# Interface mutations in an antibody Fv directed at an Asp23/Gls24 family protein

Target sequence: MTTVAELAHRIAHAVSADPAVARLDAGSLGLVATYVPGGKVAGVRVASPTGPVVLGVVLYLDRPLPEVTARLRELVRSVAGDMAVNVEVAGVVSTVDDAGELPPR

Starting Fv sequence: VH: QVQLVQSGAEVKKPGASVKVSCKASGYEFTDFYMNWVRQAPRQGLEWMGMINPDDGDTRYAQKFKDRVTMTRDTSTSTVYMELSSLRSEDTAVYYCAGGKVVDDQPIMYYWGQGTLVTVSS VL: DIVMTQTPLSLSVTPGQPASISCRSSESLDSPGIPPQLYWYLHKPGQPPQLLIYLLSFRFSGVPDRFSGSGSGTDFTLKISRVEAEDVGVYYCMQSLQYPATFGGGTKVEIK

Here is the predicted structure of the unmutated complex.
């Protein structure tokens, strides 16, 4: 039997390993999180062992966002089973063209 | 399209050093760690170490730590691996591999074509 | 260091048939709350190695669903449900639970 805490950790690890994910993010109000013994798993909210799941992510801007968010939903389902998954994109970063934070040239 | 292009094959004598380059393109150079993995003839793959190209921080496998140096040049998006005090056992194909670190451990997404280093007298 | 042992050393498979590759670690790769940190790579002739499976069972981008990984503890398996000509090459498992990351010795897959 898998606990909410175990699911949150597994989801966070798997999502962080995706090359399009710059980081997990709890959102501006910190609401996308799962509280566990000793802390929290930021960027992953698991309501119950059967979902729903909310992901908060910052993504690299190098692929169409709908493709990336669809892949992330599939990744969560591969870890946690068939359940509702919502992806909240808290931000995007560009390797070259981040409009608000362009790297020095 | 992510591409890692390595320098050409090298022939070295025992006791010399070799410096292999790995030029990255198709992504932001500082977004991924660069790993080095080698494969000696008739042997498996062996992880040597990694460098964070953003700050230049390195981590080396204990076996190589006294002989390997990894550096980077962000202006050319290039990582270098230098192996000193070469022995015949260092004859291998050397690969760079780019990827993330999760829980302090590498995941290697993209690999270079490999560089053959031959150490012979 | 964790030693990774693969069997068999080579496989000869009729196209369309399944294949199964075993990987055994010298220490358990189980970790509380996360999947075993076990990876599968394929080294096709004339190409760089490529990542197939990360964290035990997750297919990397672009990897066909005929590849699946499973296992726990010290015993892990890569399965190819229907081997195709493009699947030939040498398969390696890798662990990254403990520093340094270590690879299995490889399993060569060929078509009969």
């Amino acid at each position: 039997m898998t606990t909410v805490a175990e699911l949150a950790h597994r989801i966070a690890h798997a999502v962080s390993a995706d090359p399009a994910v710059a980081r997990l993010d709890a959102g501006s109000l910190g609401l996308v999180a799962t509280y566990v013994p000793g802390g929290k798993v930021a960027g992953v909210r698991v309501a119950s062992p059967t979902g729903p799941v909310v992901l908060g992510v910052v993504l690299y801007l190098d692929r169409p966002l709908p493709e990336v968010t669809a892949r992330l939903r599939e990744l969560v389902r591969s870890v946690a089973g068939d359940m509702a998954v919502n992806v909240e994109v808290a931000g995007v970063v560009s390797t070259v063209d981040d409009a608000g934070e362009l790297p020095p040239r | 399209q992510v591409q890692l292009v390595q320098s050409g094959a090298e022939v070295k004598k025992p006791g010399a050093s070799v410096k292999v380059s790995c030029k990255a393109s198709g992504y932001e150079f500082t977004d991924f760690y660069m790993n080095w993995v080698r494969q000696a003839p008739r042997q498996g793959l062996e992880w040597m170490g990694m460098i964070n190209p953003d700050d230049g921080d390195t981590r080396y496998a204990q076996k190589f730590k006294d002989r390997v140096t990894m550096t980077r040049d962000t202006s050319t998006s290039t990582v270098y691996m230098e192996l000193s005090s070469l022995r015949s056992e260092d004859t291998a194909v050397y690969y760079c591999a780019g990827g993330k670190v999760v829980d302090d451990q590498p995941i290697m997404y993209y690999w270079g074509q490999g560089t053959l280093v031959t150490v012979s007298s | 260091d964790i030693v990774m042992t693969q069997t068999p050393l080579s496989l000869s498979v009729t196209p369309g048939q399944p294949a199964s590759i075993s990987c055994r670690s010298s220490e358990s790769l189980d970790s509380p709350g996360i999947p075993p940190q076990l990876y599968w790579y394929l080294h096709k002739p004339g190409q760089p190695p490529q990542l197939l499976i990360y964290l035990l069972s997750f297919r990397f981008s672009g990897v066909p669903d005929r590849f699946s990984g499973s296992g726990s503890g010290t015993d892990f398996t890569l399965k190819i449900s229907r081997v195709e000509a493009e699947d030939v090459g040498v398969y390696y498992c890798m662990q990254s639970l403990q520093y340094p990351a270590t690879f299995g010795g490889g399993t060569k897959v060929e078509i009969k």

The target is an Asp23/Gls24 family envelope stress response protein from Pseudonocardiaceae. The starting Fv covers the helix bearing His13, Ala14 and Ala17, the following loop around Pro19, a second helix presenting Leu75, Ser78 and Val79, and Tyr60 on a strand. All structures and effects on binding described here are computational predictions, not laboratory measurements.

Binder residues are labelled heavy or light, and unlabelled residues belong to the target. Numbering is sequential along each chain. Each variant is compared with the parent sequence, the best design at that point.

## Heavy-chain contacts near Tyr60 and Pro19

The sequence containing heavy E28I is predicted to bind the target more tightly. In CDR-H1, heavy Glu28 only grazes Thr95 and Val96, and the isoleucine makes similarly faint contact with Tyr60, Val93 and Leu102. Elsewhere, light Leu55 gains packing against Ala17. An uncharged side chain may suit this rather nonpolar edge better, although such marginal contacts explain little. The mutation is carried forward.

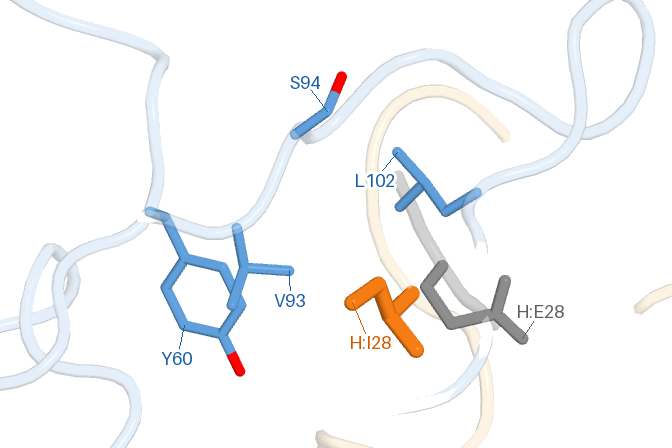
Heavy E28I near Tyr60, Val93, Ser94 and Leu102, with the old side chain in gray, the new one in orange and target residues in blue. These views use one predicted model apiece and draw its polar contacts as dashes; the discussion ignores those that don't recur across predictions.

Predicted binding by the heavy Y109M variant trails that of the parent sequence. In CDR-H3, heavy Tyr109 hydrogen-bonds to the Ala17 backbone and rests against Pro19. The variant cannot be placed reliably on the target, so its contacts are unknown, but methionine has neither the hydroxyl nor the flat ring suited to these interactions. Tyrosine is retained.

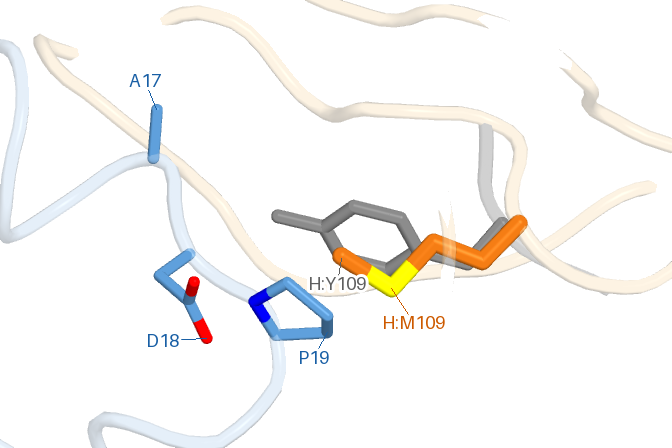
Heavy Y109M with Ala17, Asp18 and Pro19.

## Light-chain loops on the two helices

As a variant of the parent sequence, light G33F is predicted to be a much stronger binder. Light Gly33, in CDR-L1, merely brushes Arg10 and Val79, whereas phenylalanine packs against Glu6 and His9 and hydrogen-bonds through its backbone to His13. Light Ser31 gains a backbone hydrogen bond to Arg10, light Pro32 meets Glu6, and heavy Ile28 settles against Tyr60.

The hydrogen bonds from heavy Asp103 to His13 and from light Tyr54 to Asp18 are lost, as is the contact of light Leu55 with Ala17. Broader coverage of the first helix probably outweighs these losses. The mutation joins the parent sequence.

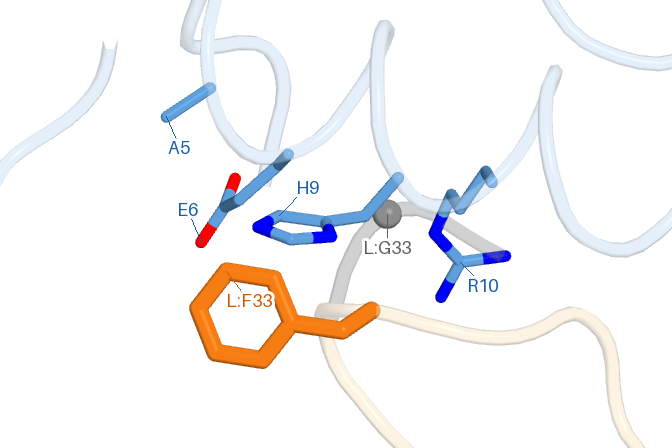
Light G33F with Ala5, Glu6, His9 and Arg10.

When light F58I is evaluated for its effect on binding, the prediction is favorable. In CDR-L2, light Phe58 contacts Ala14, Leu75, Ser78 and Val79, while isoleucine keeps only Leu75. Light Pro35 gains packing against Val79, and light Phe33 loses its backbone bond to His13. A smaller hydrophobic residue may let the neighboring loop seat better, even though it touches less of the target itself. This mutation is also carried forward.

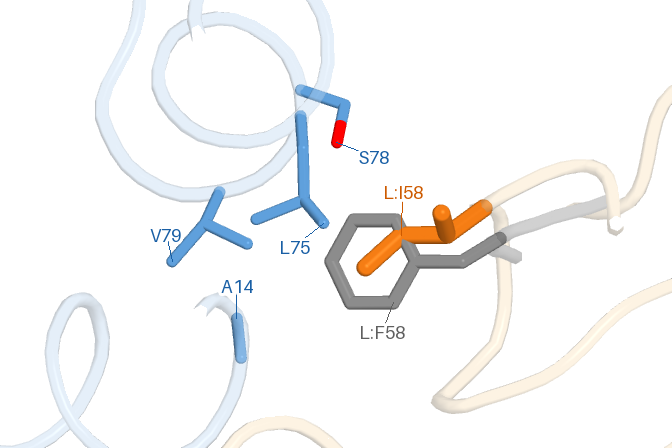
Light F58I with Ala14, Leu75, Ser78 and Val79.

Light S31T, within CDR-L1, is predicted to disfavor binding. The serine backbone hydrogen-bonds to Arg10, but threonine makes no consistent target contact. Adjacent light Pro32 also loses its packing against Glu6 and its backbone bond to Arg10. Branching at the beta carbon plausibly alters the loop shape that presents these groups. Serine is retained.

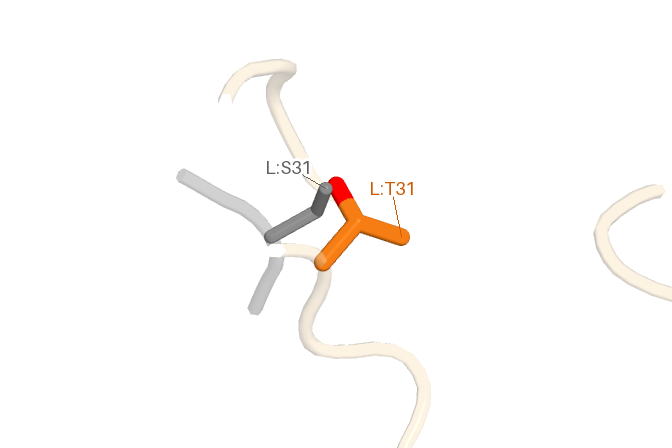
Light S31T, with no target residue close enough to be drawn.

Introducing light I58T is expected to lower binding sharply. Threonine still contacts Leu75, as isoleucine does, but the backbone bond from light Pro32 to Arg10 disappears. Both residues are beta-branched, so the likelier cause is a smaller nonpolar surface and a hydroxyl placed beside a hydrophobic patch. The parent sequence is unchanged.

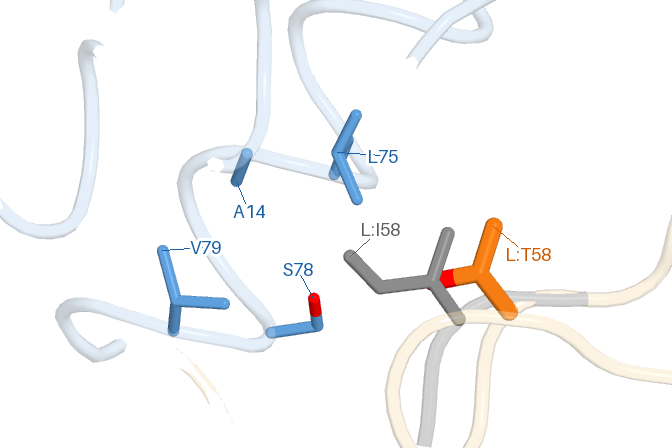
Light I58T with Ala14, Leu75, Ser78 and Val79.

## CDR-H1 at Tyr60

The sequence containing heavy D31N is predicted to bind far more loosely. Heavy Asp31 both packs against Tyr60 and hydrogen-bonds to it, whereas asparagine keeps only the packing. Heavy Ile28 also loses Tyr60, light Ser31 its bond to Arg10, and light Pro32 its contact with Glu6. New contacts of light Tyr54 with Asp18 and light Leu55 with Ala17 apparently do not compensate. A carboxylate accepts a phenolic hydrogen bond more strongly than an amide does, and here it may help orient the whole Fv. Aspartate is retained.

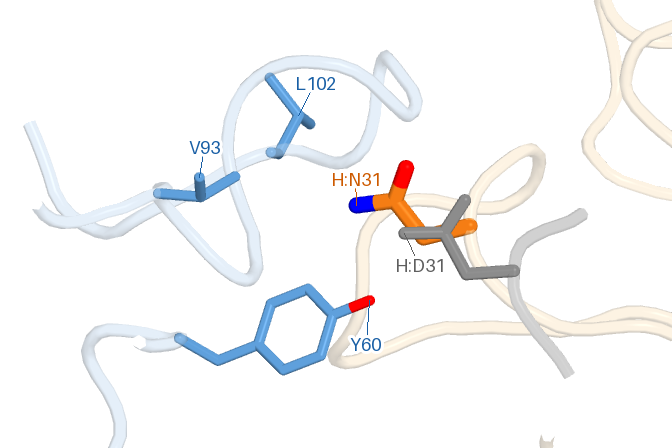
Heavy D31N with Tyr60, Val93 and Leu102.

Modelled binding by the heavy I28H variant resembles that of the parent sequence. Histidine preserves the packing against Tyr60 and adds Thr95, while light Pro35 loses Val79. The position thus appears to tolerate a polar ring as well as an aliphatic group. Isoleucine stays.

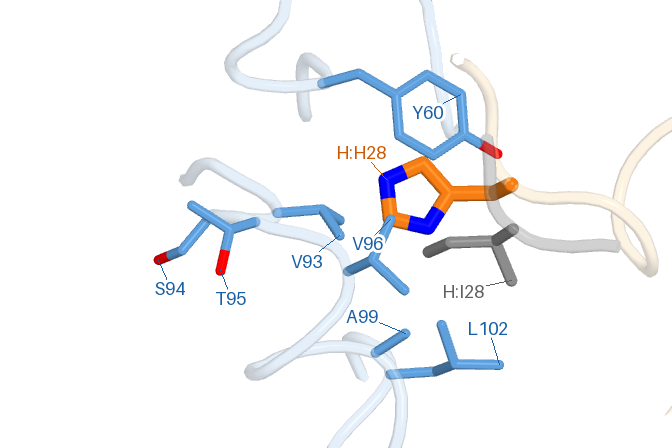
Heavy I28H with nearby residues including Tyr60, Val93 and Thr95.

## The Leu75, Pro19 and Tyr60 patches

As a variant of the parent sequence, light I58N is predicted to be a much weaker binder. Asparagine keeps the Leu75 contact and adds a hydrogen bond to Ser78. Light Phe33 regains its backbone bond to His13, while light Pro35 loses Val79. Together with the threonine result, this suggests that added hydrogen bonds do not repay the cost of burying a polar group against Leu75. The mutation is not kept.

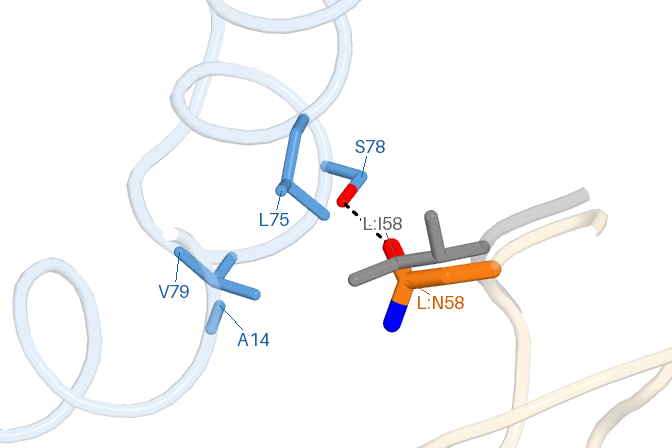
Light I58N with Ala14, Leu75, Ser78 and Val79.

For heavy Y109F, the computed effect on binding is unfavorable. The ring still lies against Pro19, but removing the hydroxyl eliminates the bond to the Ala17 backbone. Light Tyr54 trades packing against Ala17 for a hydrogen bond to Asp18, which heavy Lys100 now also packs against. The hydroxyl therefore seems to contribute beyond the ring alone, and tyrosine stays.

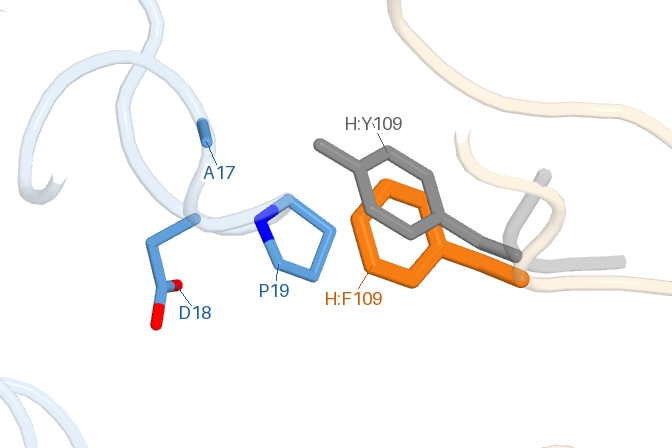
Heavy Y109F with Ala17, Asp18 and Pro19.

Heavy I28L, within CDR-H1, has a neutral predicted influence on binding. Like histidine, leucine keeps Tyr60 and reaches Thr95, while the contact of light Pro35 with Val79 lapses. Exact shape seems to matter little here once the glutamate is gone. The parent sequence is unchanged.

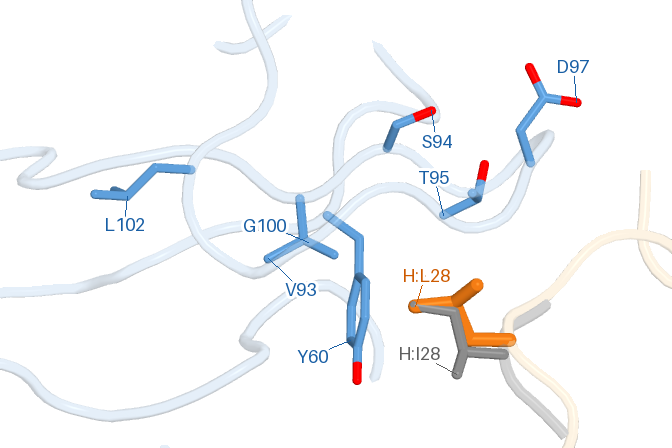
Heavy I28L with nearby residues including Tyr60, Val93 and Thr95.

## The surface from Arg10 to Pro19

Introducing light P35E is expected to lower binding. In CDR-L1, light Pro35 packs against Arg10 and Val79. Glutamate keeps Val79 and forms a salt bridge with Arg10, and heavy Val102 gains a backbone bond to His13. These contacts alone do not explain the decline, which may reflect lost proline rigidity or the cost of desolvating a charge. Proline is retained.

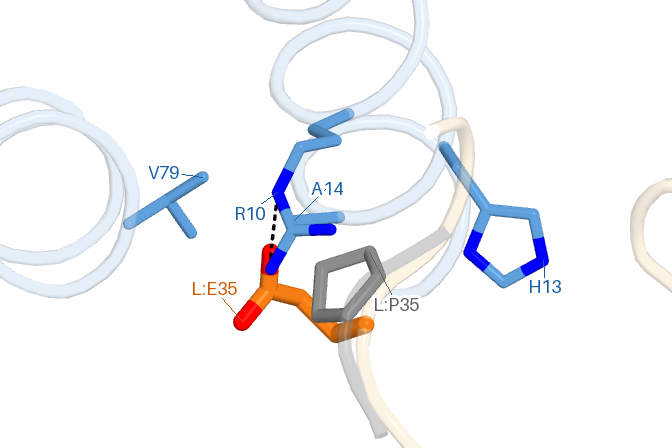
Light P35E with Arg10, His13, Ala14 and Val79.

The sequence containing light L55W is predicted to bind much more loosely. In CDR-L2, light Leu55 sits against Ala14, and tryptophan touches both Ala14 and His13. However, light Ser31 and light Pro32 lose their backbone bonds to Arg10, and the proline also loses Glu6. The bulky indole probably shifts the helix away from CDR-L1. Leucine is retained.

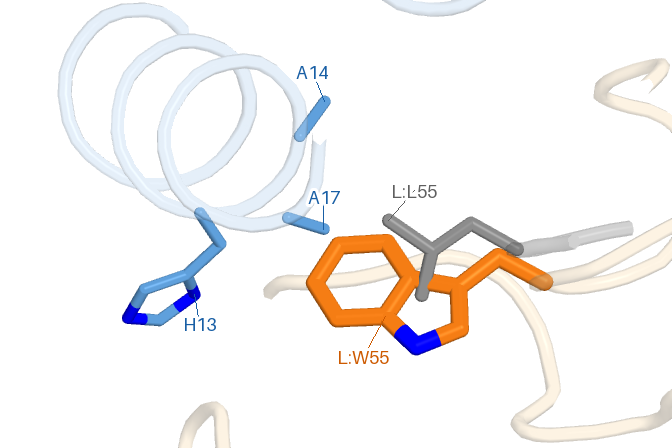
Light L55W with His13, Ala14 and Ala17.

Computed binding by the heavy Y109L variant falls far behind that of the parent sequence. Leucine maintains contact with Pro19, but its side chain cannot bond to the Ala17 backbone. Light Ser31 also loses its bond to Arg10, and light Pro32 its packing against Glu6. All three replacements tried here lack the hydroxyl, which may explain their shared decline, though not why leucine fares worst. Tyrosine again stays.

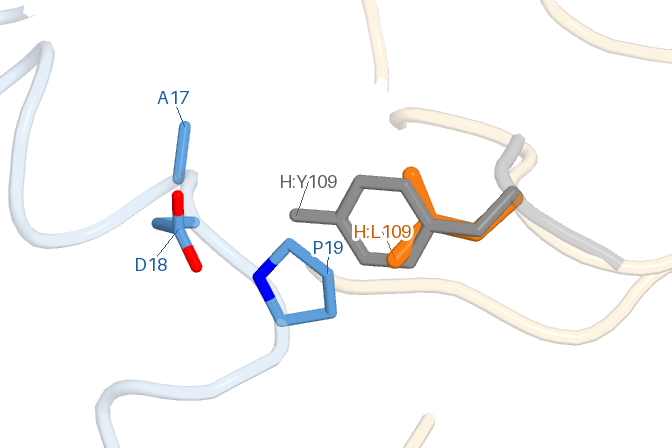
Heavy Y109L with Ala17, Asp18 and Pro19.

As a variant of the parent sequence, light I34S is predicted to be about as effective a binder. Both residues pack against His13 from CDR-L1. Serine adds a backbone hydrogen bond to Arg10, and light Gln37 comes into contact with His13, which may offset the lost hydrophobic bulk. The mutation is not carried forward.

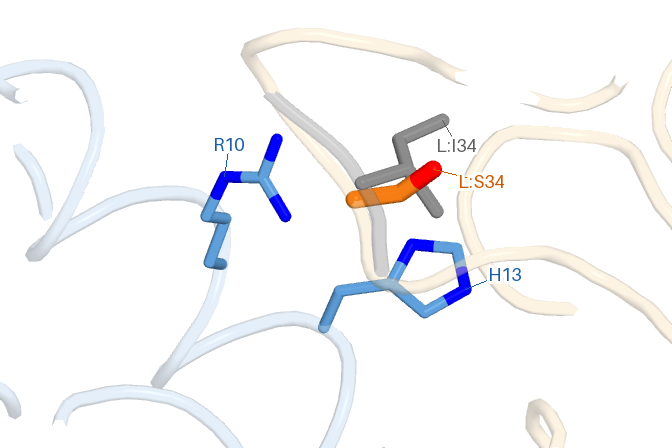
Light I34S with Arg10 and His13.

## The interface as a whole

The best design overall is heavy E28I + light G33F + light F58I. It has a confidently modelled interface and is predicted to bind far better than the starting Fv.

Final sequence: VH: QVQLVQSGAEVKKPGASVKVSCKASGYIFTDFYMNWVRQAPRQGLEWMGMINPDDGDTRYAQKFKDRVTMTRDTSTSTVYMELSSLRSEDTAVYYCAGGKVVDDQPIMYYWGQGTLVTVSS VL: DIVMTQTPLSLSVTPGQPASISCRSSESLDSPFIPPQLYWYLHKPGQPPQLLIYLLSIRFSGVPDRFSGSGSGTDFTLKISRVEAEDVGVYYCMQSLQYPATFGGGTKVEIK

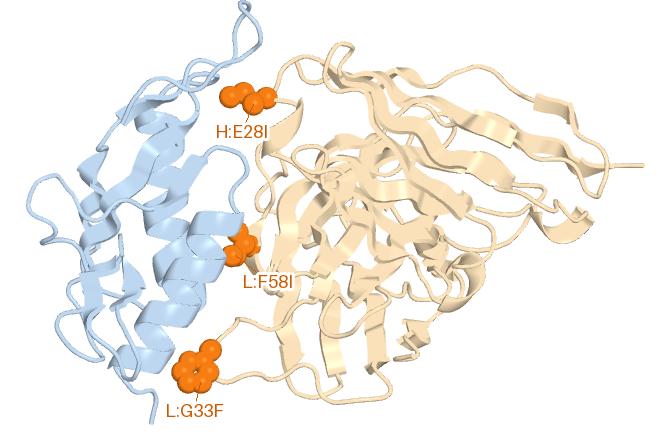
The whole final complex, with the target in pale blue, the binder in pale orange and side chains that differ from the start as orange spheres.

On the heavy chain, the predictions favor two specific polar anchors: aspartate at heavy 31 for Tyr60, and tyrosine at heavy 109 for the Ala17 backbone and Pro19. Heavy Lys100 also bonds to the backbone of Ser16, Asp18 and Val21, although no variant tests it. Heavy 28 accepts isoleucine, leucine or histidine in preference to glutamate.

On the light chain, they favor phenylalanine at light 33 against Glu6 and His9, a medium-sized hydrophobic residue at light 58 against Leu75, and leucine at light 55 against Ala14. Light Ser31 and light Pro35 are best preserved around Arg10, while light 34 tolerates isoleucine or serine. The predictions disfavor polar residues at light 58, tryptophan-sized bulk at light 55, loss of either heavy-chain anchor, and changes that break the CDR-L1 backbone bonds to Arg10, even when the mutated residue gains a contact of its own.